Biochemist: The target is a blue (type 1) copper domain-containing protein from Pseudomonadota, with this sequence: MKPTNAALLIFIGSSFFSVAYGHGEEKHSEPREYDAVKTEFGSYEPTLVPDRTIEIGMSDNMRFTPSAIQVTAGEKIKFVLTNNGALKHEFVLGTPESLKDHAAMMIKFPNMEHEEPYMAHVSPGKSMDIVWQFSESGSFEFGCLLPGHFDAGMKGILAVK

The starting antibody Fv, numbered sequentially along each chain, is: VH: QVQLVESGGGLVKPGGSLRLSCAASGFIFKFYYMNWVRQAPGKGLEWVGRIDPKMYVHTTDHAAPVKGRFAISRDDSENTLYLQMNSLKTEDTAVYYCTTNSPFFWSWFGGALDVWGQGTMVTVSS VL: DIQMTQSPSSLSASVGDRVTITCRAGQSRRYSRNWYQQKPGKAPKLLIYAGSNLDSGVPSRFSGSGSGTDFTLTISSLQREDFATYYCQQASRTGSFGGGTKVEIK

This is the structural model for those sequences.
Amino acid sequence: MKPTNAALLIFIGSSFFSVAYGHGEEKHSEPREYDAVKTEFGSYEPTLVPDRTIEIGMSDNMRFTPSAIQVTAGEKIKFVLTNNGALKHEFVLGTPESLKDHAAMMIKFPNMEHEEPYMAHVSPGKSMDIVWQFSESGSFEFGCLLPGHFDAGMKGILAVK
Amino acid sequence: QVQLVESGGGLVKPGGSLRLSCAASGFIFKFYYMNWVRQAPGKGLEWVGRIDPKMYVHTTDHAAPVKGRFAISRDDSENTLYLQMNSLKTEDTAVYYCTTNSPFFWSWFGGALDVWGQGTMVTVSS
Amino acid sequence: DIQMTQSPSSLSASVGDRVTITCRAGQSRRYSRNWYQQKPGKAPKLLIYAGSNLDSGVPSRFSGSGSGTDFTLTISSLQREDFATYYCQQASRTGSFGGGTKVEIK
Repeated sequence: MKPTNAALLIFIGSSFFSVAYGHGEEKHSEPREYDAVKTEFGSYEPTLVPDRTIEIGMSDNMRFTPSAIQVTAGEKIKFVLTNNGALKHEFVLGTPESLKDHAAMMIKFPNMEHEEPYMAHVSPGKSMDIVWQFSESGSFEFGCLLPGHFDAGMKGILAVK
Repeated sequence: QVQLVESGGGLVKPGGSLRLSCAASGFIFKFYYMNWVRQAPGKGLEWVGRIDPKMYVHTTDHAAPVKGRFAISRDDSENTLYLQMNSLKTEDTAVYYCTTNSPFFWSWFGGALDVWGQGTMVTVSS
Repeated sequence: DIQMTQSPSSLSASVGDRVTITCRAGQSRRYSRNWYQQKPGKAPKLLIYAGSNLDSGVPSRFSGSGSGTDFTLTISSLQREDFATYYCQQASRTGSFGGGTKVEIK
């Protein structure tokens, strides 16, 4: 059994963070502040101002609505993630490979907790926001990596042109 | 089964260069933050630097005493971590260990250093 | 750079003794607080991660505790195989280590 230091990441000389947790209304956390991060599927900056909003619904039939999204390279997107079901769901941005890697790590380390600017855990009936910038053209994915949800088809396609 | 094996250590004069390698096996290397930690003879442990997984575009970070002189890289297809050491000084004399982060490797804290190699000795002497 | 102060630098103890080693971080932060054991000629071995969690296979006589900038490693009943050097670490971006505590047989 491994506890978590549920982290926000960071550098010497940048803001320090307590490791955080679910993105729900439960107030276990400091403000949801993340340091800048760069990934294969885009990036985050604390001062990021979105160009537009995309609303995504999550349901207990293990589906995102919409399940296919197109954005323009360089766009800064605010995702509004609404859980319309009675089960907890999550939204995780990535590449096909990074989502498989993430899911494999969650199986290997089931008690690991972590929080990143490219993901949200959404409690039943609640909404969460994330803001993300898509720097490079590519074919990316999003998914719910809770046990059984991804394998049941709870994933979507995000194309960056 | 999990194994880290360092190589490339040796004797080098001040101002010289060396490249260390760390061969990894028994785990999916590309998932892991990888670190170099050194220990001067009779001294304590000193973190040298870290390289992030491919997902985080192999971002690196180094301890202040080595910043600008050492460069960490990795080859995920060969399961190999590297440390390029340039402008070596006598105070760089140490055993160099490669090590992996514990299960918190998805956070910027990186977690604890769980798996260690046996080390390779670097001696910087005239 | 986070300065770690580990004390004592060495101690002598007998089998069965209770041993306490302390670390103080230069900053009060919510960093992973870890402990390592190192025997002569060997690589360090993780004992405790994230303050109080035993790594797999570590005997229950080892425990970690602490709050704020101070944290401790306790060995409740020292065994022959526990004579080693112990290092604390505050894992942050830079992974700072304490100076070490050598535990020797009395």

All structures and outcomes here come from computed predictions of the interface, not from measurements.

What does VH F104Y do?

Structural biologist: VH F104, in CDR-H3, only grazes target M112. With tyrosine there, predicted binding is essentially unchanged. The pose shifts and the new ring rests against target F109 and M112, but that closer contact brings no clear benefit, so phenylalanine stays.

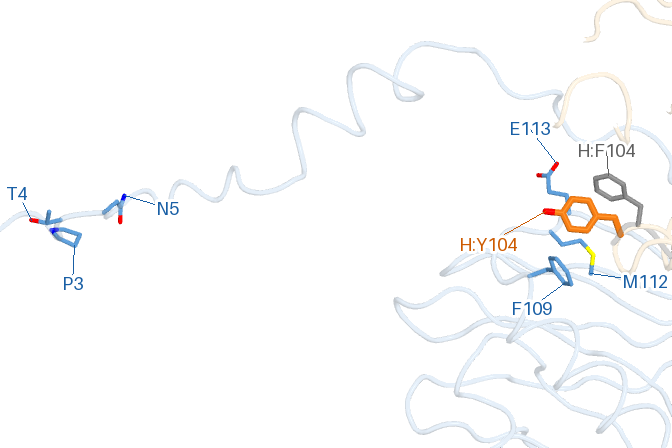
VH F104Y is shown with the old side chain in gray, the new one in orange and target residues, including F109, M112 and E113, in blue. The close-ups each come from a single predicted structure, whose polar contacts are dashed; some don't hold up in repeat predictions, and the text doesn't count them.

Biochemist: What about VL T94Y, in CDR-L3?

Structural biologist: The threonine has no lasting contact with the target. This mutant scores below the starting design. The tyrosine finds no partner either, and although the pose moves, the contacts do not explain the loss.

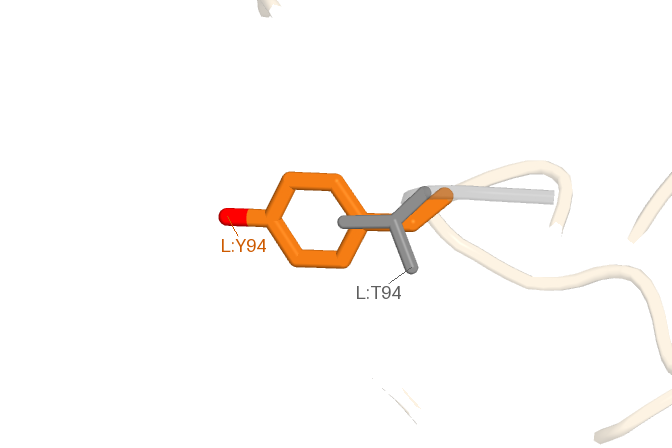
VL T94Y is shown with the old binder laid onto the new pose and no target residue close enough to draw.

Biochemist: And VL R30S?

Structural biologist: This CDR-L1 arginine does not consistently engage the target, and replacing it is predicted to be neutral. The serine is likewise unengaged. In the shifted pose, VH F104 settles against target D101, while VH K54 stops packing against target E40.

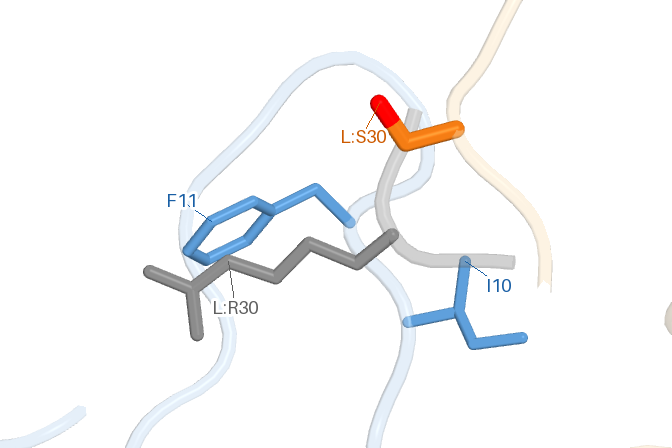
VL R30S appears near target I10 and F11, with the old binder laid onto the new pose.

Biochemist: What happens when VL S92G removes a side chain?

Structural biologist: VL S92, in CDR-L3, has no regular partner on the target. The mutant scores about level with the starting design. The pose adjusts and glycine makes no stable contact, which suggests the serine side chain contributes little.

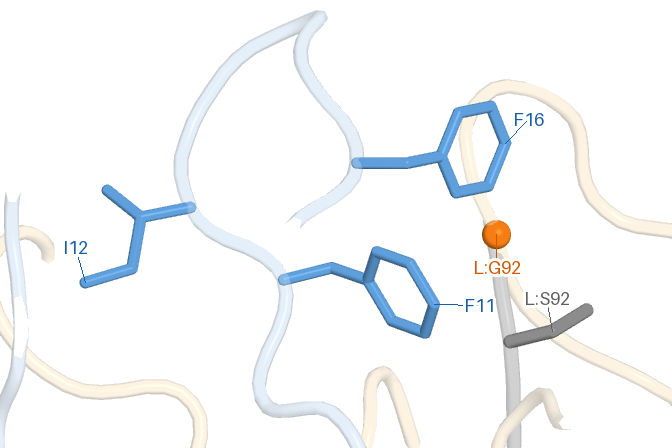
VL S92G is shown with target F11, I12 and F16.

Biochemist: How does VH W108F fare?

Structural biologist: The tryptophan sits in CDR-H3 without a steady hold on the target. Predicted affinity stays about the same. The smaller ring just brushes target E113, and VH K54 loses its packing against target E40 as the pose shifts. The tryptophan seems dispensable, but the mutation is not kept.

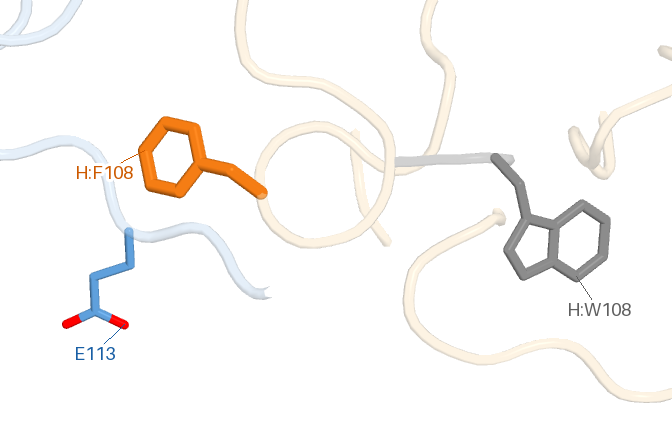
VH W108F appears beside target E113, with the old binder superposed on the new pose.

Biochemist: What comes of VL R93Y?

Structural biologist: VL R93, in CDR-L3, makes no persistent target contact, and the mutation is predicted to be neutral. In a shifted pose, the tyrosine lies against target M1 and K2. Chain ends are often mobile, which may be why touching them adds so little.

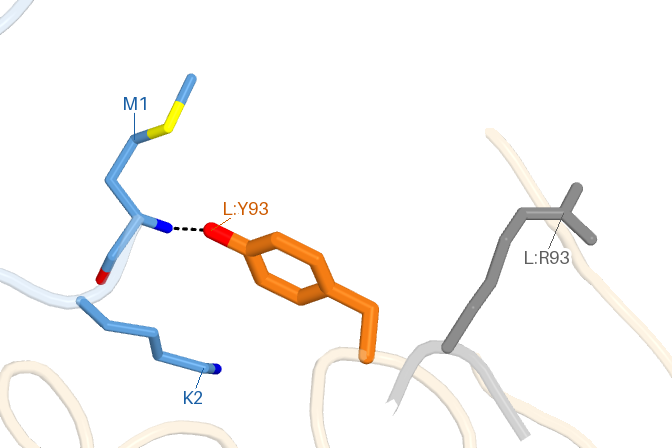
VL R93Y is shown with target M1 and K2, the old binder overlaid on the new pose.

Biochemist: And VH V57Y, in CDR-H2?

Structural biologist: The valine nestles against target K38, T39 and E40, where a strand runs into a loop. Predicted affinity decreases sharply. No reliable pose emerges for the mutant, so its contacts cannot be described. A plausible inference is that compact valine fits against this stretch, whereas the much larger tyrosine crowds it and disturbs the neighboring CDR-H2 contacts.

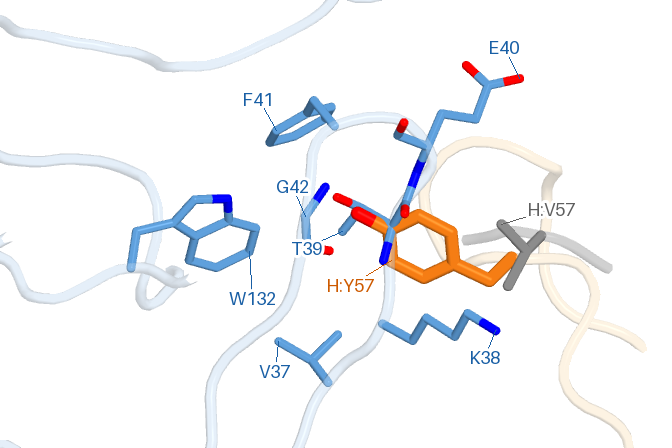
VH V57Y is laid onto the earlier design's pose, among target residues including K38, T39, E40 and W132.

Biochemist: What does the framework mutation VL Y49R do?

Structural biologist: The tyrosine has no stable contact with the target, and predicted binding is about the same after the swap. Arginine picks up no partner. The pose moves, and VH K54 no longer packs against target E40.

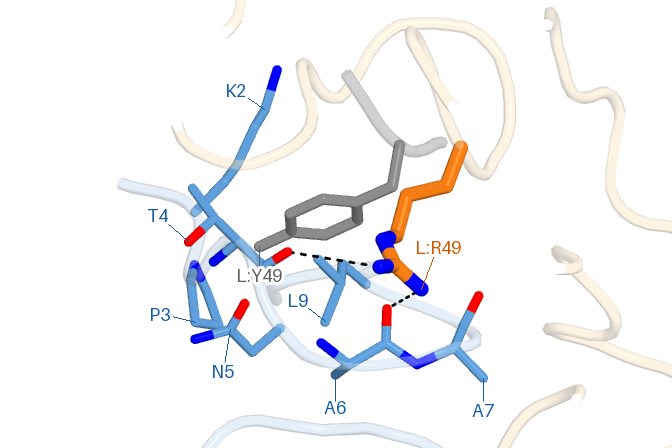
VL Y49R is shown with target residues including K2, P3, T4 and N5.

Biochemist: How about VL R29L?

Structural biologist: In the starting design, this CDR-L1 arginine has no consistent target partner. The mutation is predicted to be neutral, and leucine finds none either. The packing of VH K54 against target E40 again disappears in a shifted pose, so that particular contact appears to matter little.

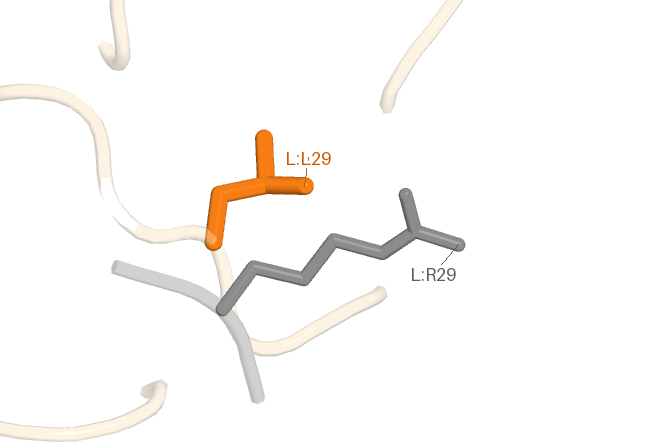
VL R29L is shown with the old binder laid onto the new pose and no target residue within drawing range.

Biochemist: What is the result of VH W108Y?

Structural biologist: Again the starting point is the unengaged CDR-H3 tryptophan, and the mutant scores about the same as the starting design. Tyrosine leans on target Y21 in an adjusted pose. VH K54 gains a salt bridge to target E97 and gives up its packing against target E40. Exchanging one aromatic ring for another seems to make little difference here.

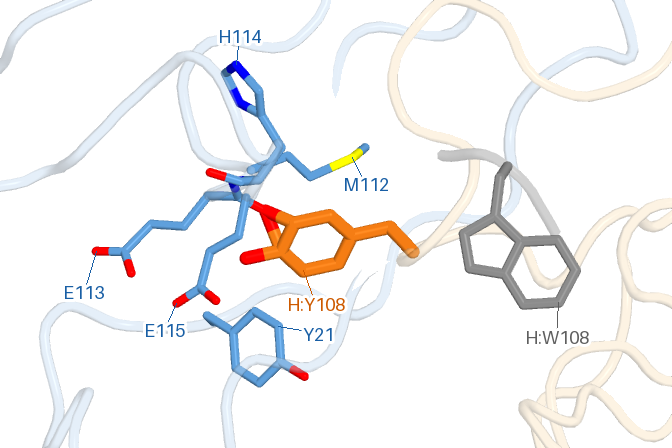
VH W108Y appears with target Y21 and M112 through E115, the old binder superposed on the new pose.

Biochemist: And VL R93L?

Structural biologist: This replaces the CDR-L3 arginine that lacks a steady target contact. Predicted binding is reduced. Leucine gains no contact, the pose shifts, and VH V57 comes away from target T39. Losing the charge is unlikely to be the whole cause, since tyrosine is tolerated here. Perhaps the position prefers a side chain with a polar end.

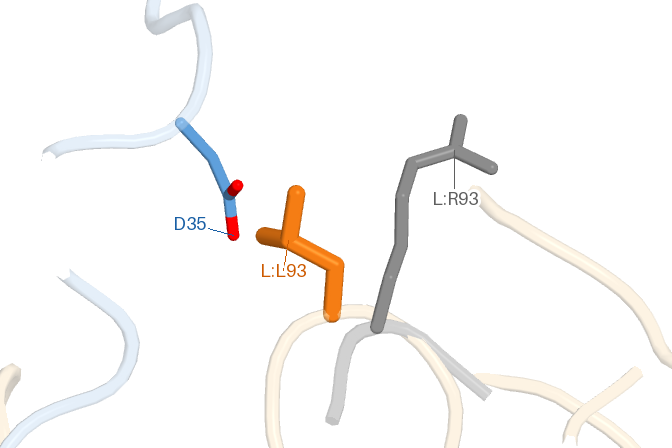
VL R93L is shown near target D35, with the old binder overlaid on the new pose.

Biochemist: What does adding a hydroxyl through VH F31Y do?

Structural biologist: VH F31, in CDR-H1, lies against D101 and M105 on a target helix. Predicted affinity hardly moves. The antibody takes up a different pose, in which the tyrosine packs against target D101 and hydrogen-bonds to it but no longer meets M105. The gain and loss may cancel. The starting design remains the best design so far.

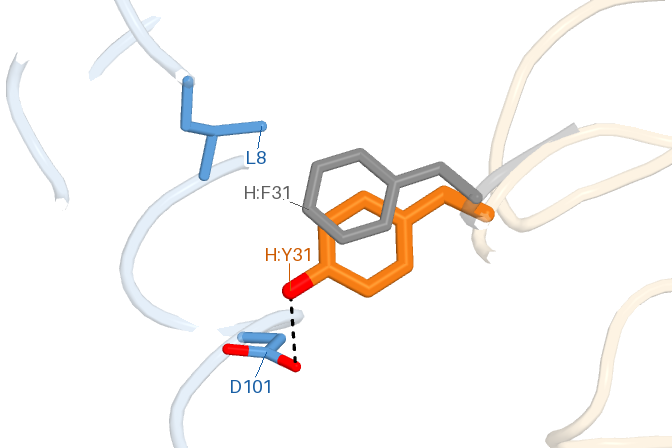
VH F31Y appears with target L8 and D101, the old binder laid onto the new pose.

Biochemist: How does VH W108R fare?

Structural biologist: It replaces the same CDR-H3 tryptophan, which has no firm target contact. Predicted affinity increases, and this mutant becomes the best design so far. The arginine itself only skims target A36. As the pose shifts, however, VH F104 forms a backbone-to-backbone hydrogen bond with target E113, and both VH F104 and VH F105 pack against that glutamate. VH V57 loses touch with target T39.

Since phenylalanine and tyrosine are both neutral here, the benefit probably needs more than removing tryptophan. A flexible, positive side chain may suit this acidic surface and let CDR-H3 settle closer, though the arginine shows no salt bridge.

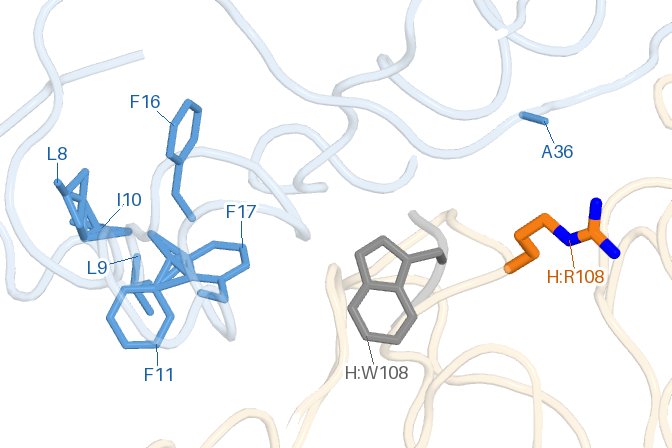
VH W108R is shown with target residues including F11, F16, F17 and A36.

Biochemist: With VH W108R carried forward, what does VL S52T do?

Structural biologist: The serine, in CDR-L2, has no sustained contact with the target. The mutation is predicted to be deleterious and is dropped. Threonine makes no steady contact either, but in the shifted pose target E113 loses its packing with VH F104 and VH F105, along with a backbone hydrogen bond to VH W106. The cost may therefore arise indirectly, through the placement of CDR-H3.

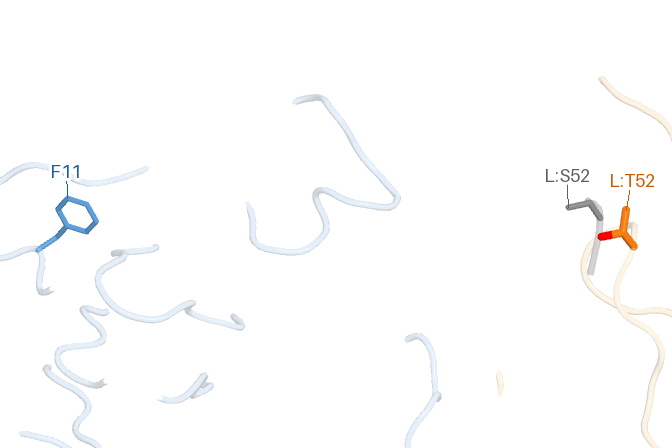
VL S52T appears near target F11.

Biochemist: What about VH K30R?

Structural biologist: In the best design so far, this CDR-H1 lysine forms salt bridges with E97 and D101 on the target helix. The mutant scores above that design, so VH K30R is kept alongside VH W108R. Arginine preserves the salt bridges and also packs against both acidic residues. Its broad, flat guanidinium group may be better at spanning carboxylates a helical turn apart.

The pose shifts too. VH I28 now meets target D101, and VH K54 forms a salt bridge with target E97. In exchange, VH F104 stops packing against target E113, VH W106 leaves target H102, and VH S107 loses a hydrogen bond to target E116.

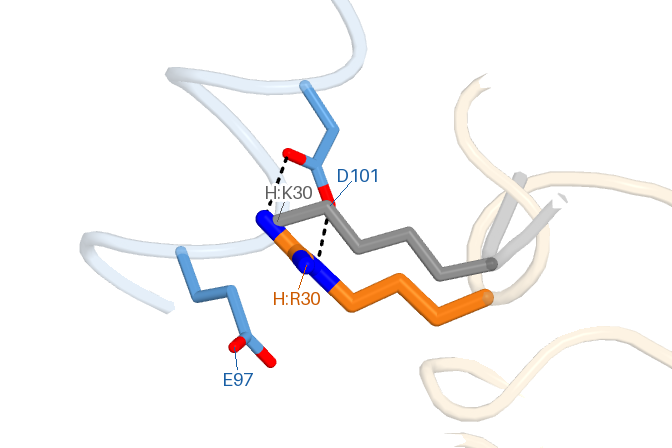
VH K30R is shown with target E97 and D101.

Biochemist: On that background, what does VH F105Y do?

Structural biologist: This CDR-H3 phenylalanine now makes only glancing contact with target E113. Predicted binding is effectively unchanged, so phenylalanine stays. Tyrosine touches the same residue just as lightly, and the shifted pose lacks the backbone hydrogen bond between VH F104 and target E113. The added hydroxyl appears to find nothing useful.

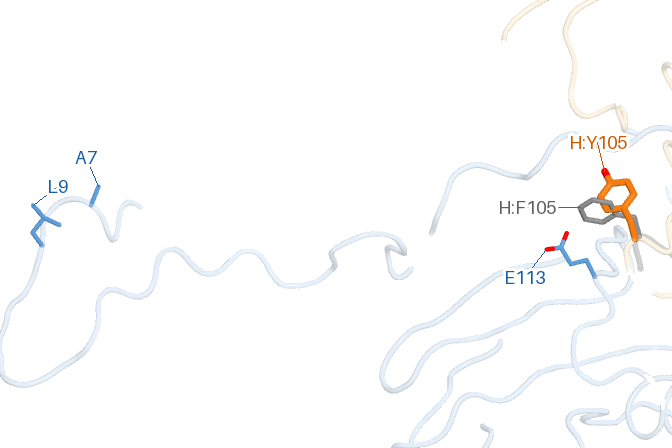
VH F105Y appears with target A7, L9 and E113.

Biochemist: And VH S102I?

Structural biologist: The serine, also in CDR-H3, has no steady partner on the target. This mutant scores below the best design so far. Isoleucine grazes target F109, and the pose shifts so that VH P103 packs against target M112 and VH F105 against target M105. Meanwhile, packing is lost between VH I28 and target D101, VH R30 and target E97, and VH F31 and target H102. The bulkier side chain may favor CDR-H3 contacts at the expense of more valuable ones in CDR-H1.

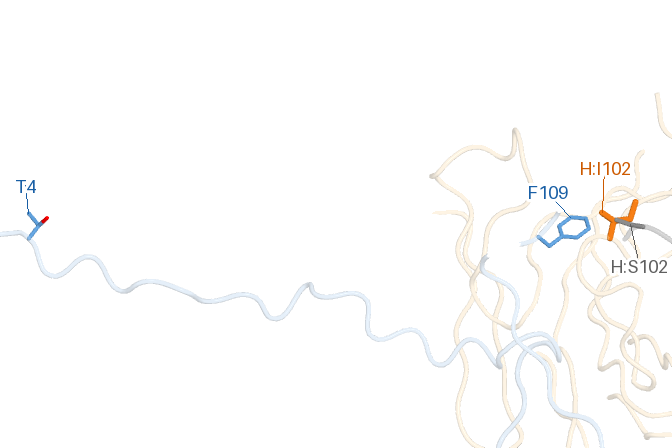
VH S102I is shown with target T4 and F109.

Biochemist: Which design comes out best overall?

Structural biologist: The one carrying VH K30R and VH W108R, which scores far above the starting design and has a confidently predicted interface. Its sequence is: VH: QVQLVESGGGLVKPGGSLRLSCAASGFIFRFYYMNWVRQAPGKGLEWVGRIDPKMYVHTTDHAAPVKGRFAISRDDSENTLYLQMNSLKTEDTAVYYCTTNSPFFWSRFGGALDVWGQGTMVTVSS VL: DIQMTQSPSSLSASVGDRVTITCRAGQSRRYSRNWYQQKPGKAPKLLIYAGSNLDSGVPSRFSGSGSGTDFTLTISSLQREDFATYYCQQASRTGSFGGGTKVEIK

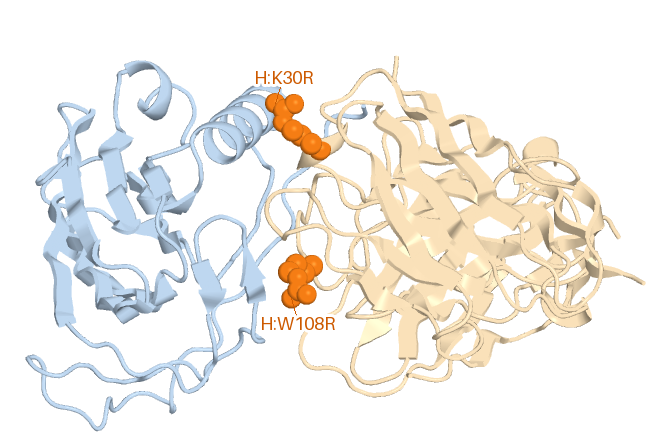
The whole final complex is shown with the target in pale blue, the binder in pale orange and the side chains that differ from the start as orange spheres.

Biochemist: What does this target want from a binder?

Structural biologist: The predictions favor an interface carried mostly by VH, pairing positive charges with hydrophobic packing on an acidic surface. At the target helix, they prefer arginine to lysine at VH 30, facing target E97 and D101. Beside it, VH I28 meets target D101, VH F31 covers target D101, H102 and M105, and VH Y32 rests on target M105.

In CDR-H2, VH K54 forms salt bridges with target E40 and E97. VH M55 makes a backbone hydrogen bond to target E40 and fits against F41, S98 and Y118. VH Y56 lies on target V37, T39 and Y118 and hydrogen-bonds to Y118. None of these is mutated, so their roles rest on the modelled contacts alone. At VH 57, against target K38 and E40, compact valine is strongly favored over tyrosine.

In CDR-H3, VH P103 meets target F109, the backbones of VH F104 and VH W106 hydrogen-bond to that of target E113, and VH W106 packs against target M112 and H114. Arginine is favored over aromatic residues at VH 108, where it ends up against target V37. Nearby, target D35 packs with VH F109 and forms a salt bridge with VL R29.

The predictions argue against a large ring at VH 57 and isoleucine at VH 102, and show no reward for turning phenylalanine into tyrosine at VH 31, 104 or 105. They also favor caution in VL, where T94Y, R93L and S52T each reduce predicted binding from positions with no steady target contact.